The target is an I78 family peptidase inhibitor from Sphingomonas, possibly just one domain of it.

Target sequence: MLWLLVLAAMPQEEVGPQEDAGVCAAGQAEVLVGERYRRGVPTRAKRLSGARTVRVMWPGQMVTMDFREDRINVRVDYRRRIVAVRCG

Starting nanobody binder, numbered sequentially along the chain: QVQLQESGGGSVQAGGSLRLSCVASGSIISDFDMDWYRQAPGKQRELVAGILSSGKTFYGDFVKGRFTISRDNAKNTVYLQMDSLKPEDTAVYYCAAEEDLYEDEGKDYWGHGTQVTVSS

Here is the predicted structure of the unmutated complex.
């Protein structure tokens, strides 16, 4: 009387409802264009775009030319105004 | 010091409407970005709507044109008009304010919340 329970204990790789989590969609984040840069802007940009990371680009700053689908970019001018909000 | 008080919550049937109010005291809200958040039991707090000090508005994806945020600076009040309510809109709704004080020293202010219950 021997039961060999060789049930596969391999956890299923969970590809749950967060497959699109962190993928940037500029969408409503564009409402920030024209606003003054404030402490809360990076957080708002991430929430409105769904992006996982944010890059703030100040005047004269050199930035990489790479593209990241999980990043929202916030460009700021000399008057501390947001002039562009784009995924990449 | 700013204090926020929500009102206007209650129970309605699906398809109904409610108007939430958030009255601020202790400062003038025209210099603030004002938000509405909601939290259902067992869920994370999520953004419903916001109105920037400039007057620009934005909404969470689930709103889909059903809600409208507005501000009356003379009454120091922010409103959330909620139309075409669904059972999944059932939550405690919170008013929040952000003042841009010296870059990183800004403070968030939160109201106590008002319950919205939508029955089918």
């Amino acid at each position: 009387m021997l039961w060999l329970l060789v049930l596969a204990a391999m956890p299923q790789e969970e590809v749950g409802p967060q497959e699109d989590a962190g993928v940037c969609a500029a969408g409503q984040a564009e409402v920030l264009v024209g606003e003054r840069y404030r402490r809360g802007v990076p957080t708002r940009a991430k929430r409105l775009s769904g992006a996982r990371t944010v890059r703030v680009m100040w005047p004269g700053q050199m930035v990489t030319m790479d593209f990241r689908e999980d990043r929202i970019n916030v460009r700021v001018d000399y008057r501390r105004r947001i002039v562009a909000v784009r995924c990449g | 010091q700013v204090q926020l008080q929500e009102s206007g919550g209650g129970s309605v049937q699906a398809g109904g409407s409610l108007r939430l109010s958030c009255v601020a005291s202790g400062s003038i809200i025209s210099d603030f970005d004002m938000d509405w958040y909601r939290q259902a039991p067992g869920k994370q707090r999520e953004l419903v709507a916001g109105i920037l000090s400039s007057g620009k508005t934005f909404y969470g994806d689930f709103v889909k044109g059903r809600f409208t945020i507005s501000r009356d600076n003379a009454k120091n009040t922010v409103y959330l008009q909620m139309d075409s309510l669904k059972p999944e809109d059932t939550a405690v709704y919170y008013c929040a304010a952000e003042e841009d004080l010296y870059e990183d020293e800004g403070k968030d202010y939160w109201g106590h919340g008002t319950q919205v219950t939508v029955s089918s």

Every structure and every effect on binding described here comes from computation, not from an experiment.

The first design substitutes Phe58Leu in the binder's CDR2, and the predicted hold on the target loosens. Neither the starting nanobody nor this variant settles into a reliable position on the target, so there are no contacts to explain the cost of the smaller side chain.

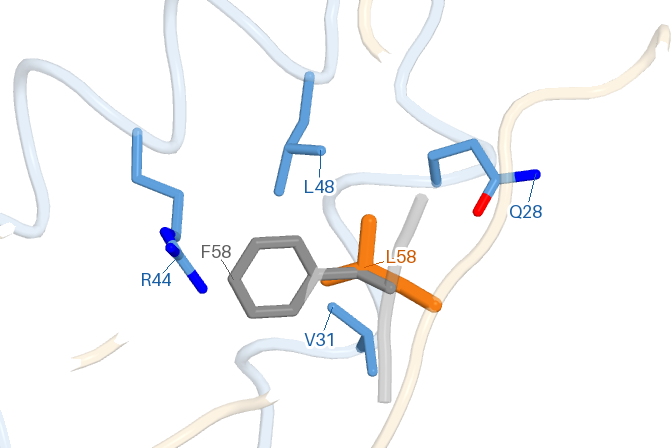
Phe58Leu near target Gln28, Val31, Arg44 and Leu48, with the old side chain in gray, the new one in orange and target residues in blue. Dashes in these pictures mark polar contacts in a single prediction; the text counts only contacts that most of the models share.

Leu52Trp in CDR2 and Lys107Asp in CDR3 are together expected to weaken binding. One adds a bulky ring and the other reverses a charge, but the binder's placement stays uncertain and their effects can't be separated.

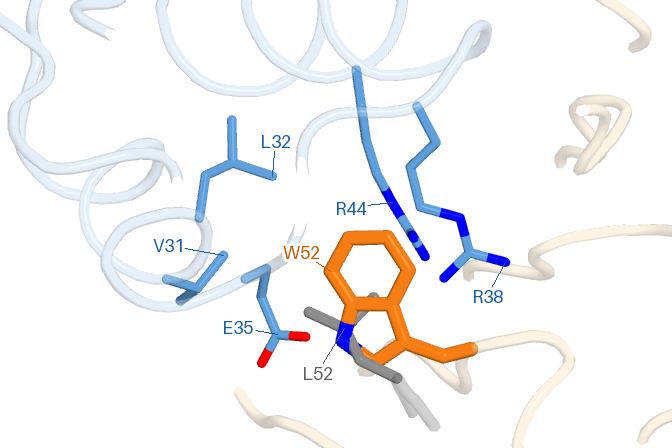
Leu52Trp with target Val31, Leu32, Glu35, Arg38 and Arg44.

Asp33Ser, in CDR1, likely binds less well than the starting design. It trades a negative charge for a small hydroxyl group, though neither model is firm enough to show what that charge was doing.

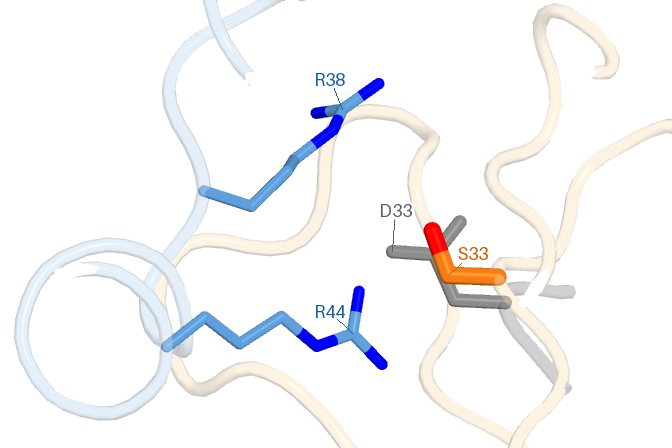
Asp33Ser with target Arg38 and Arg44.

Pairing Ser53Asp in CDR2 with Lys107Asp gives a poorer predicted binder. Both substitutions make the nanobody more negative, and it still finds no convincing site. Lys107Asp has now featured in two losses, but never alone.

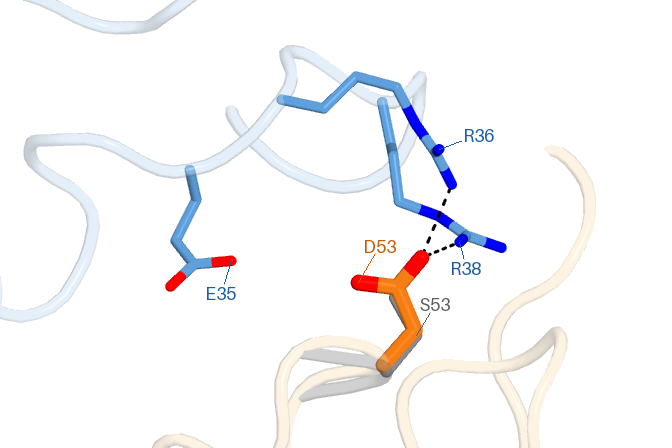
Ser53Asp with target Glu35, Arg36 and Arg38.

Introduced into the starting design, Phe58Met produces a predicted loss in binding. Flexible methionine, like leucine, replaces the aromatic ring without settling how the two proteins meet.

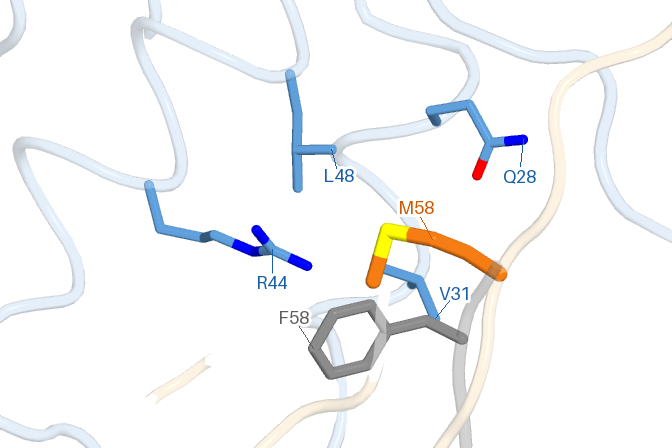
Phe58Met with target Gln28, Val31, Arg44 and Leu48.

With Asp31Gly in CDR1, the modelled hold is essentially unchanged. Removing this side chain leaves the complex as ill-defined as before, and the starting sequence remains the best design so far.

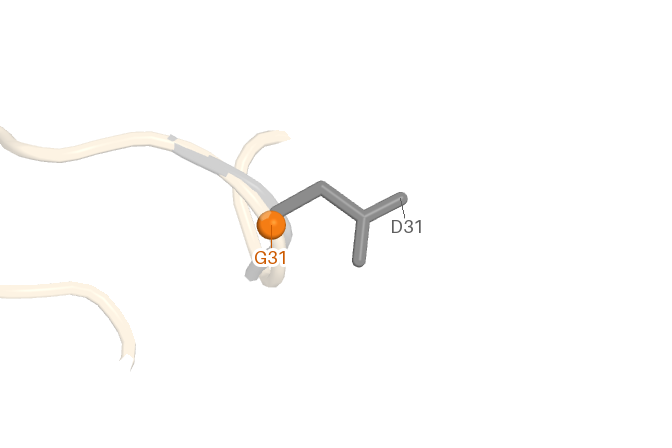
Asp31Gly, with no target residue close enough to draw.

Asp100Pro and Gly106Thr, both in CDR3, are expected to improve binding greatly. The nanobody now has a well-defined place on the target: its Pro100 rests against Arg39 in a target loop, and its Thr106 against Thr43 in a target helix.

Proline restricts the backbone, and threonine is much less flexible than glycine, so the pair may hold CDR3 in a shape that fits. Neither can take the credit alone. Both are carried forward in the best design so far.

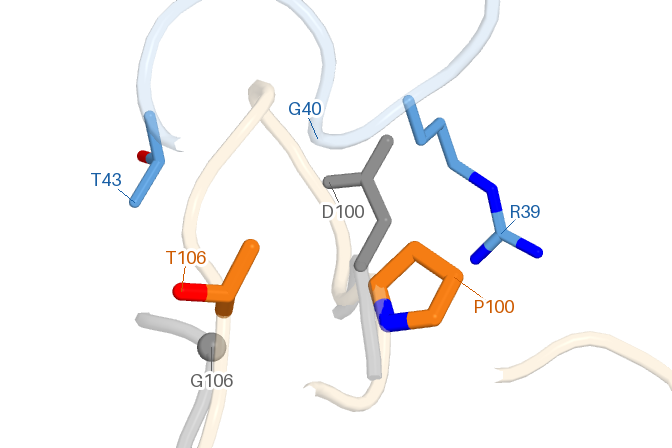
Asp100Pro and Gly106Thr with target Arg39, Gly40 and Thr43.

A design with Leu52His and Phe58Tyr, both in CDR2, likely binds far less well than the best so far. The binder's Leu52 lay against target Val31, Glu35 and Arg44, and its Phe58 against target Gln28, Val31 and Leu48. With the substitutions, that arrangement can no longer be trusted. Both add polar atoms beside a partly hydrophobic surface, which may be the trouble.

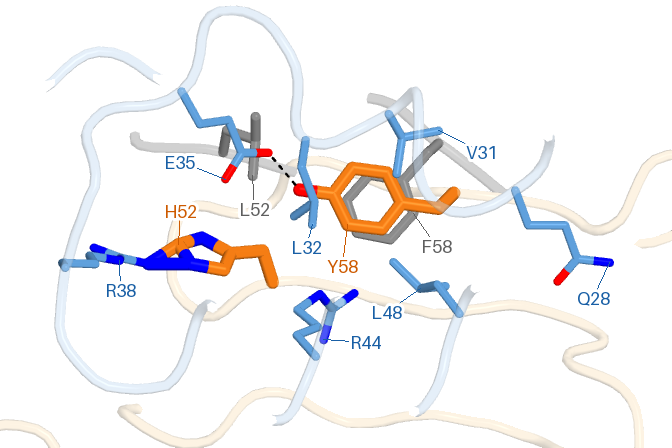
Leu52His and Phe58Tyr with target Gln28, Val31, Leu32, Glu35, Arg44 and Leu48.

The Glu98Asp variant, changed in CDR3, is predicted to be a badly impaired binder. Glu98 formed salt bridges to both Arg44 and Arg47 on the target helix, whereas the variant has no dependable binding position. Aspartate keeps the charge but is one carbon shorter, suggesting that reach matters here.

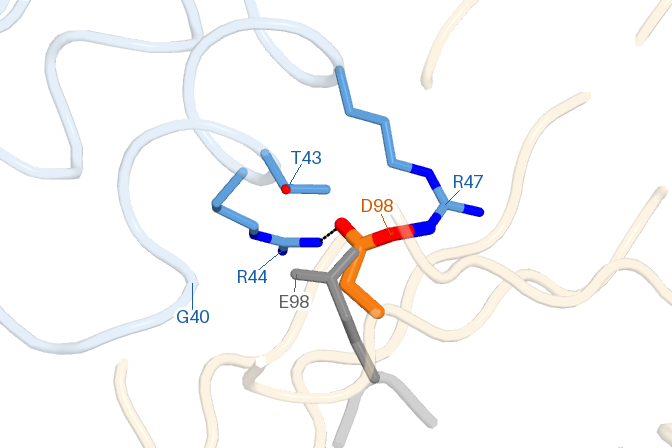
Glu98Asp with target Gly40, Thr43, Arg44 and Arg47.

Added to CDR3 of the best design so far, Tyr102Ala and Thr106Gln produce a large predicted loss. The binder's Tyr102 only grazed target Arg39, while its Thr106 sat against target Thr43, and the complex now becomes uncertain. Losing the compact threonine is a plausible cause, but the tyrosine could also help shape the loop.

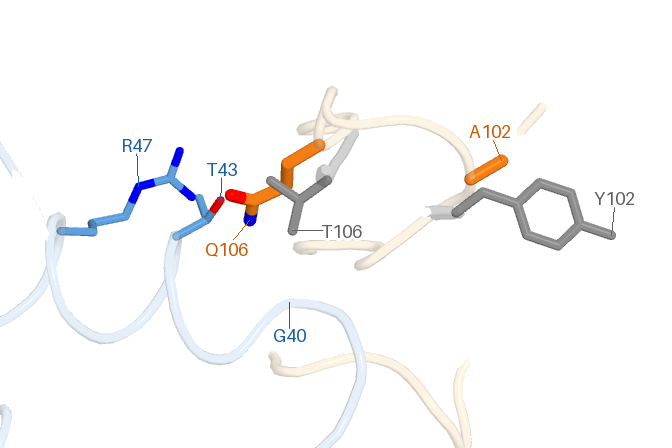
Tyr102Ala and Thr106Gln with target Gly40, Thr43 and Arg47.

With Pro100Trp and Asp108Glu in CDR3, the computed hold loosens sharply. Pro100 had been nestled against target Arg39 and Asp108 had a salt bridge to target Arg47, but the new model supports no definite contacts. Swapping a small, rigid proline for tryptophan is the more drastic change, though the longer acid may contribute too.

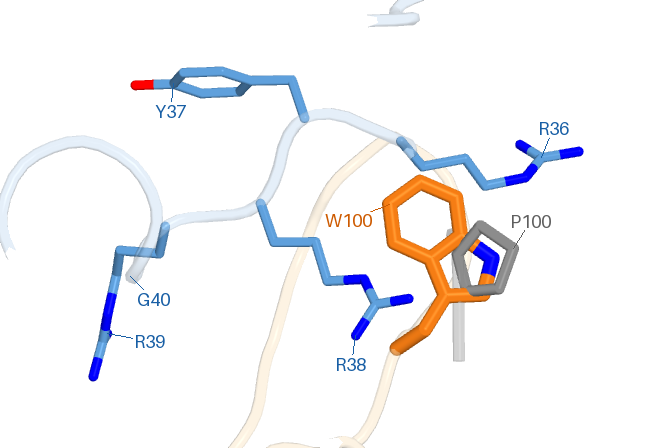
Pro100Trp beside the target stretch from Arg36 to Gly40.

Asp35Asn, in CDR1, is expected to weaken binding severely. The binder's Asp35 formed a salt bridge with target Arg44, and asparagine makes no lasting contact with the target. A new backbone hydrogen bond between binder Glu103 and target Gly40 doesn't make up for it. Since the two side chains are nearly the same size, the result points to the charge.

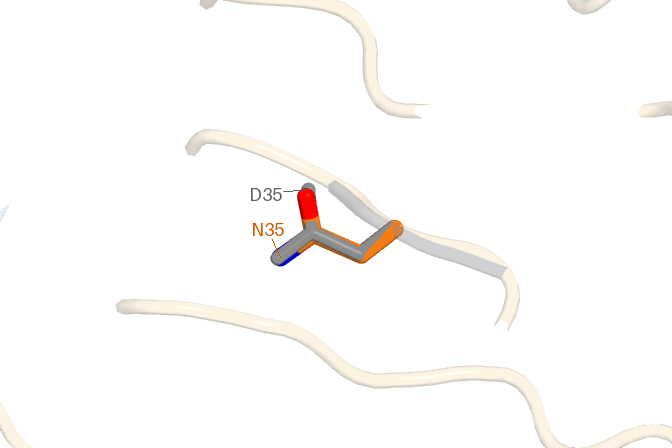
Asp35Asn, with no target residue near enough to be shown.

Leu101Val with Tyr102His, in CDR3, likely falls far short of the best design so far in binding. Both original residues only brushed target Arg39, yet the variant loses its clear placement. Such slight contacts don't explain so large a drop.

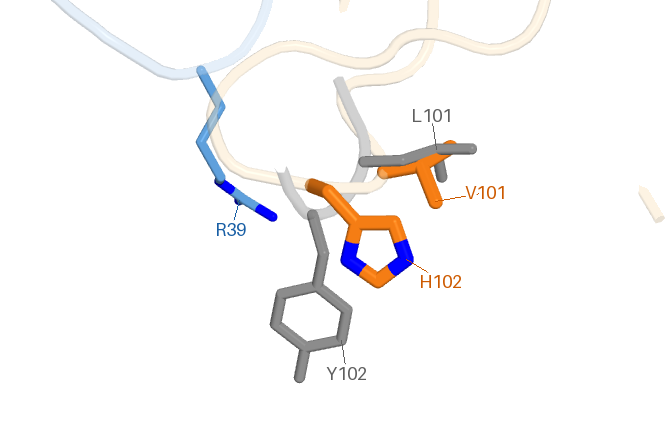
Leu101Val and Tyr102His with target Arg39.

Asp33Ile in CDR1 makes a much poorer predicted binder. Asp33 formed salt bridges with target Arg38 and Arg44 and also pressed against Arg44. Isoleucine can't pair with either charge, and the modelled complex becomes unreliable. Together with the earlier serine result, this suggests that the position needs its acid.

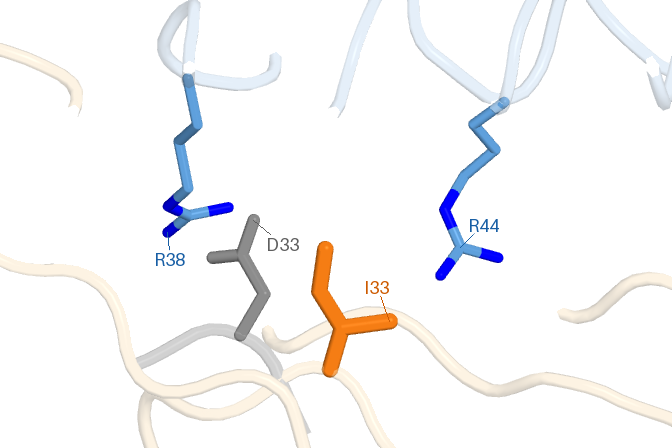
Asp33Ile with target Arg38 and Arg44.

Placed in CDR3, Asp104Trp produces a steep loss in predicted binding. Asp104 lay against target Pro42 and made a hydrogen bond involving the backbone with target Thr43. With tryptophan, no credible arrangement remains. A small polar residue probably suits this spot on the helix better than a large ring.

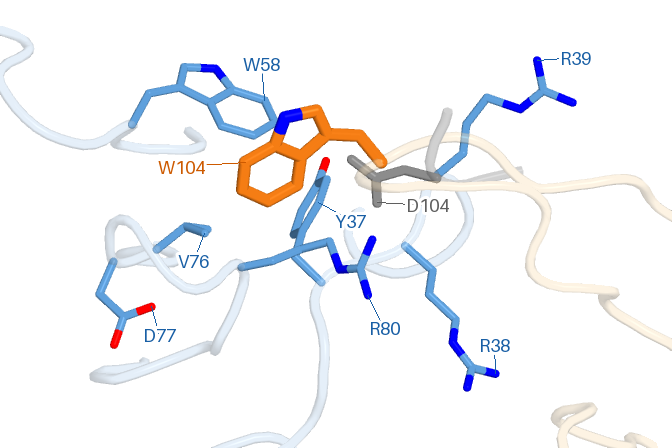
Asp104Trp with target Tyr37, Arg38, Arg39, Trp58, Val76, Asp77 and Arg80.

With Leu101Ile in CDR3, the predicted hold stays about the same. Where leucine just skimmed target Arg39, isoleucine makes a backbone hydrogen bond to it. The binder's Tyr102 also gains a backbone hydrogen bond with target Gly40, and its Glu103 hydrogen-bonds to and leans on target Tyr37. The extra contacts bring no clear benefit, so Leu101 stays.

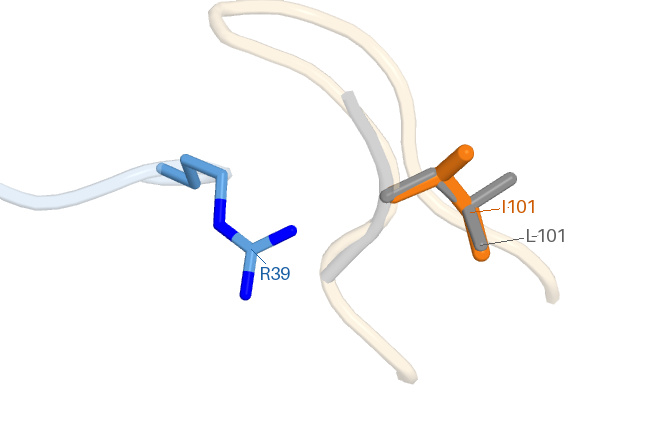
Leu101Ile with target Arg39.

Phe58Leu in CDR2, this time on the design carrying Pro100 and Thr106, is expected to improve binding, and it is carried forward. Leucine touches the same target residues as phenylalanine did: Gln28, Val31 and Leu48. It may fit that helical surface more comfortably, though the contacts alone don't show why.

The same substitution was a loss in the starting design, which had no settled position on the target. A result from that setting need not hold once an interface has formed.

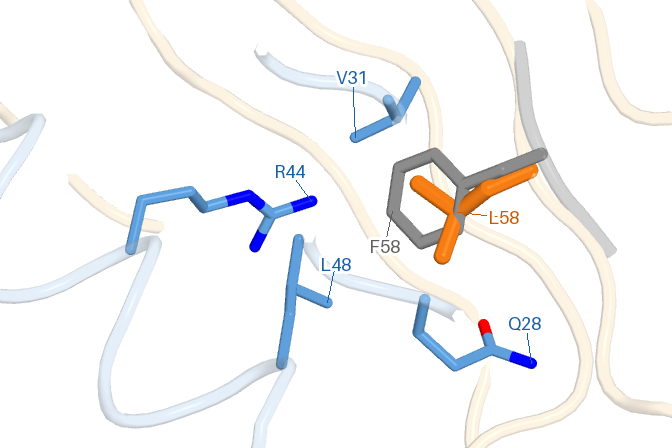
Phe58Leu with target Gln28, Val31, Arg44 and Leu48.

Asp35Tyr, in CDR1, likely binds far less well than the best design so far. It removes the acid that paired with target Arg44, and the binder's position becomes doubtful. Neither a small neutral residue nor a large one has replaced this aspartate, which again points to the charge.

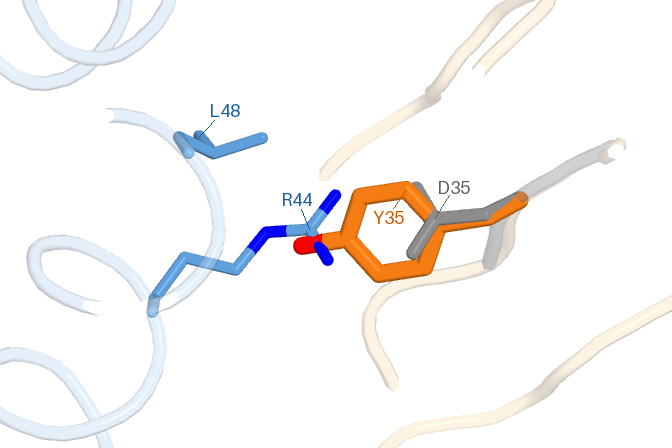
Asp35Tyr with target Arg44 and Leu48.

The Asp108Tyr variant, changed in CDR3, is a better predicted binder, and the substitution is kept. Aspartate formed a salt bridge with target Arg47, and tyrosine packs against that arginine instead. The binder's Glu98 now also packs against Arg47, while its Leu52 trades contact with target Arg44 for target Leu32.

An aromatic ring can sit well against an arginine side chain. Because Glu98 still supplies a negative partner for Arg47, the second acid may have been dispensable.

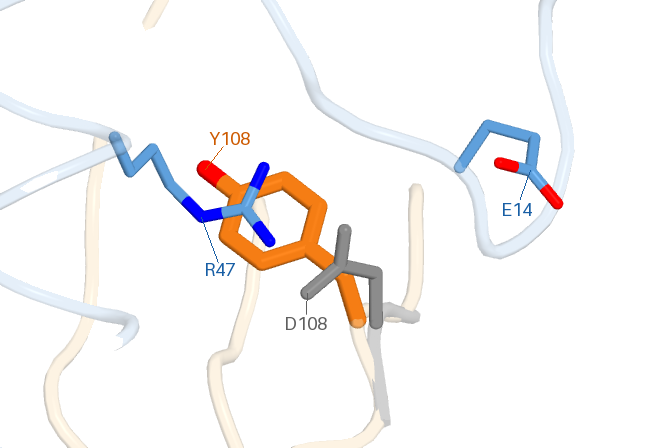
Asp108Tyr with target Glu14 and Arg47.

The best design overall carries Phe58Leu, Asp100Pro, Gly106Thr and Asp108Tyr. It is predicted to bind far better than the start, with a confidently modelled interface.

Final sequence: QVQLQESGGGSVQAGGSLRLSCVASGSIISDFDMDWYRQAPGKQRELVAGILSSGKTLYGDFVKGRFTISRDNAKNTVYLQMDSLKPEDTAVYYCAAEEPLYEDETKYYWGHGTQVTVSS

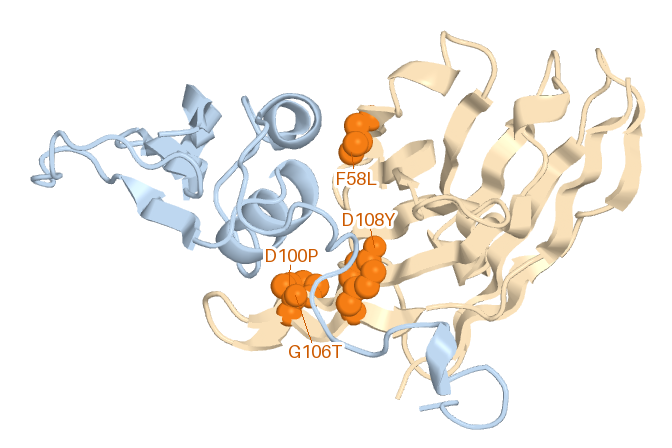
The final complex, with the target in pale blue, the binder in pale orange and the side chains that differ from the start as orange spheres.

Above all, the predictions favor a binder that meets this target's arginines with well-placed acids. The binder's Asp33, Asp35 and Glu98 all form salt bridges with target Arg44, with Asp33 also reaching Arg38 and Glu98 reaching Arg47. Avoid neutral residues at 33 and 35, and avoid shortening 98. At binder position 108, tyrosine against target Arg47 is preferred to aspartate.

Along the target stretch from Arg39 to Thr43, the models favor Pro100 and Thr106 as a pair in CDR3, with a small polar Asp104. Binder Pro100, Leu101 and Glu103 add backbone hydrogen bonds to the target loop. Isoleucine is tolerated at 101, but both designs with tryptophan in CDR3 fare badly, as do both that replace Tyr102, although only Asp104Trp was tried alone.

Around target Val31, the predictions favor leucines at binder positions 52 and 58 over the more polar histidine and tyrosine pair. Untested contacts complete the interface: binder Ser54 hydrogen-bonds to target Glu35, and binder Lys56 to the backbone of target Val31 and Val33, while the framework's Tyr37, Arg45 and Tyr94 meet target Pro17, Gly16 and Met10, respectively.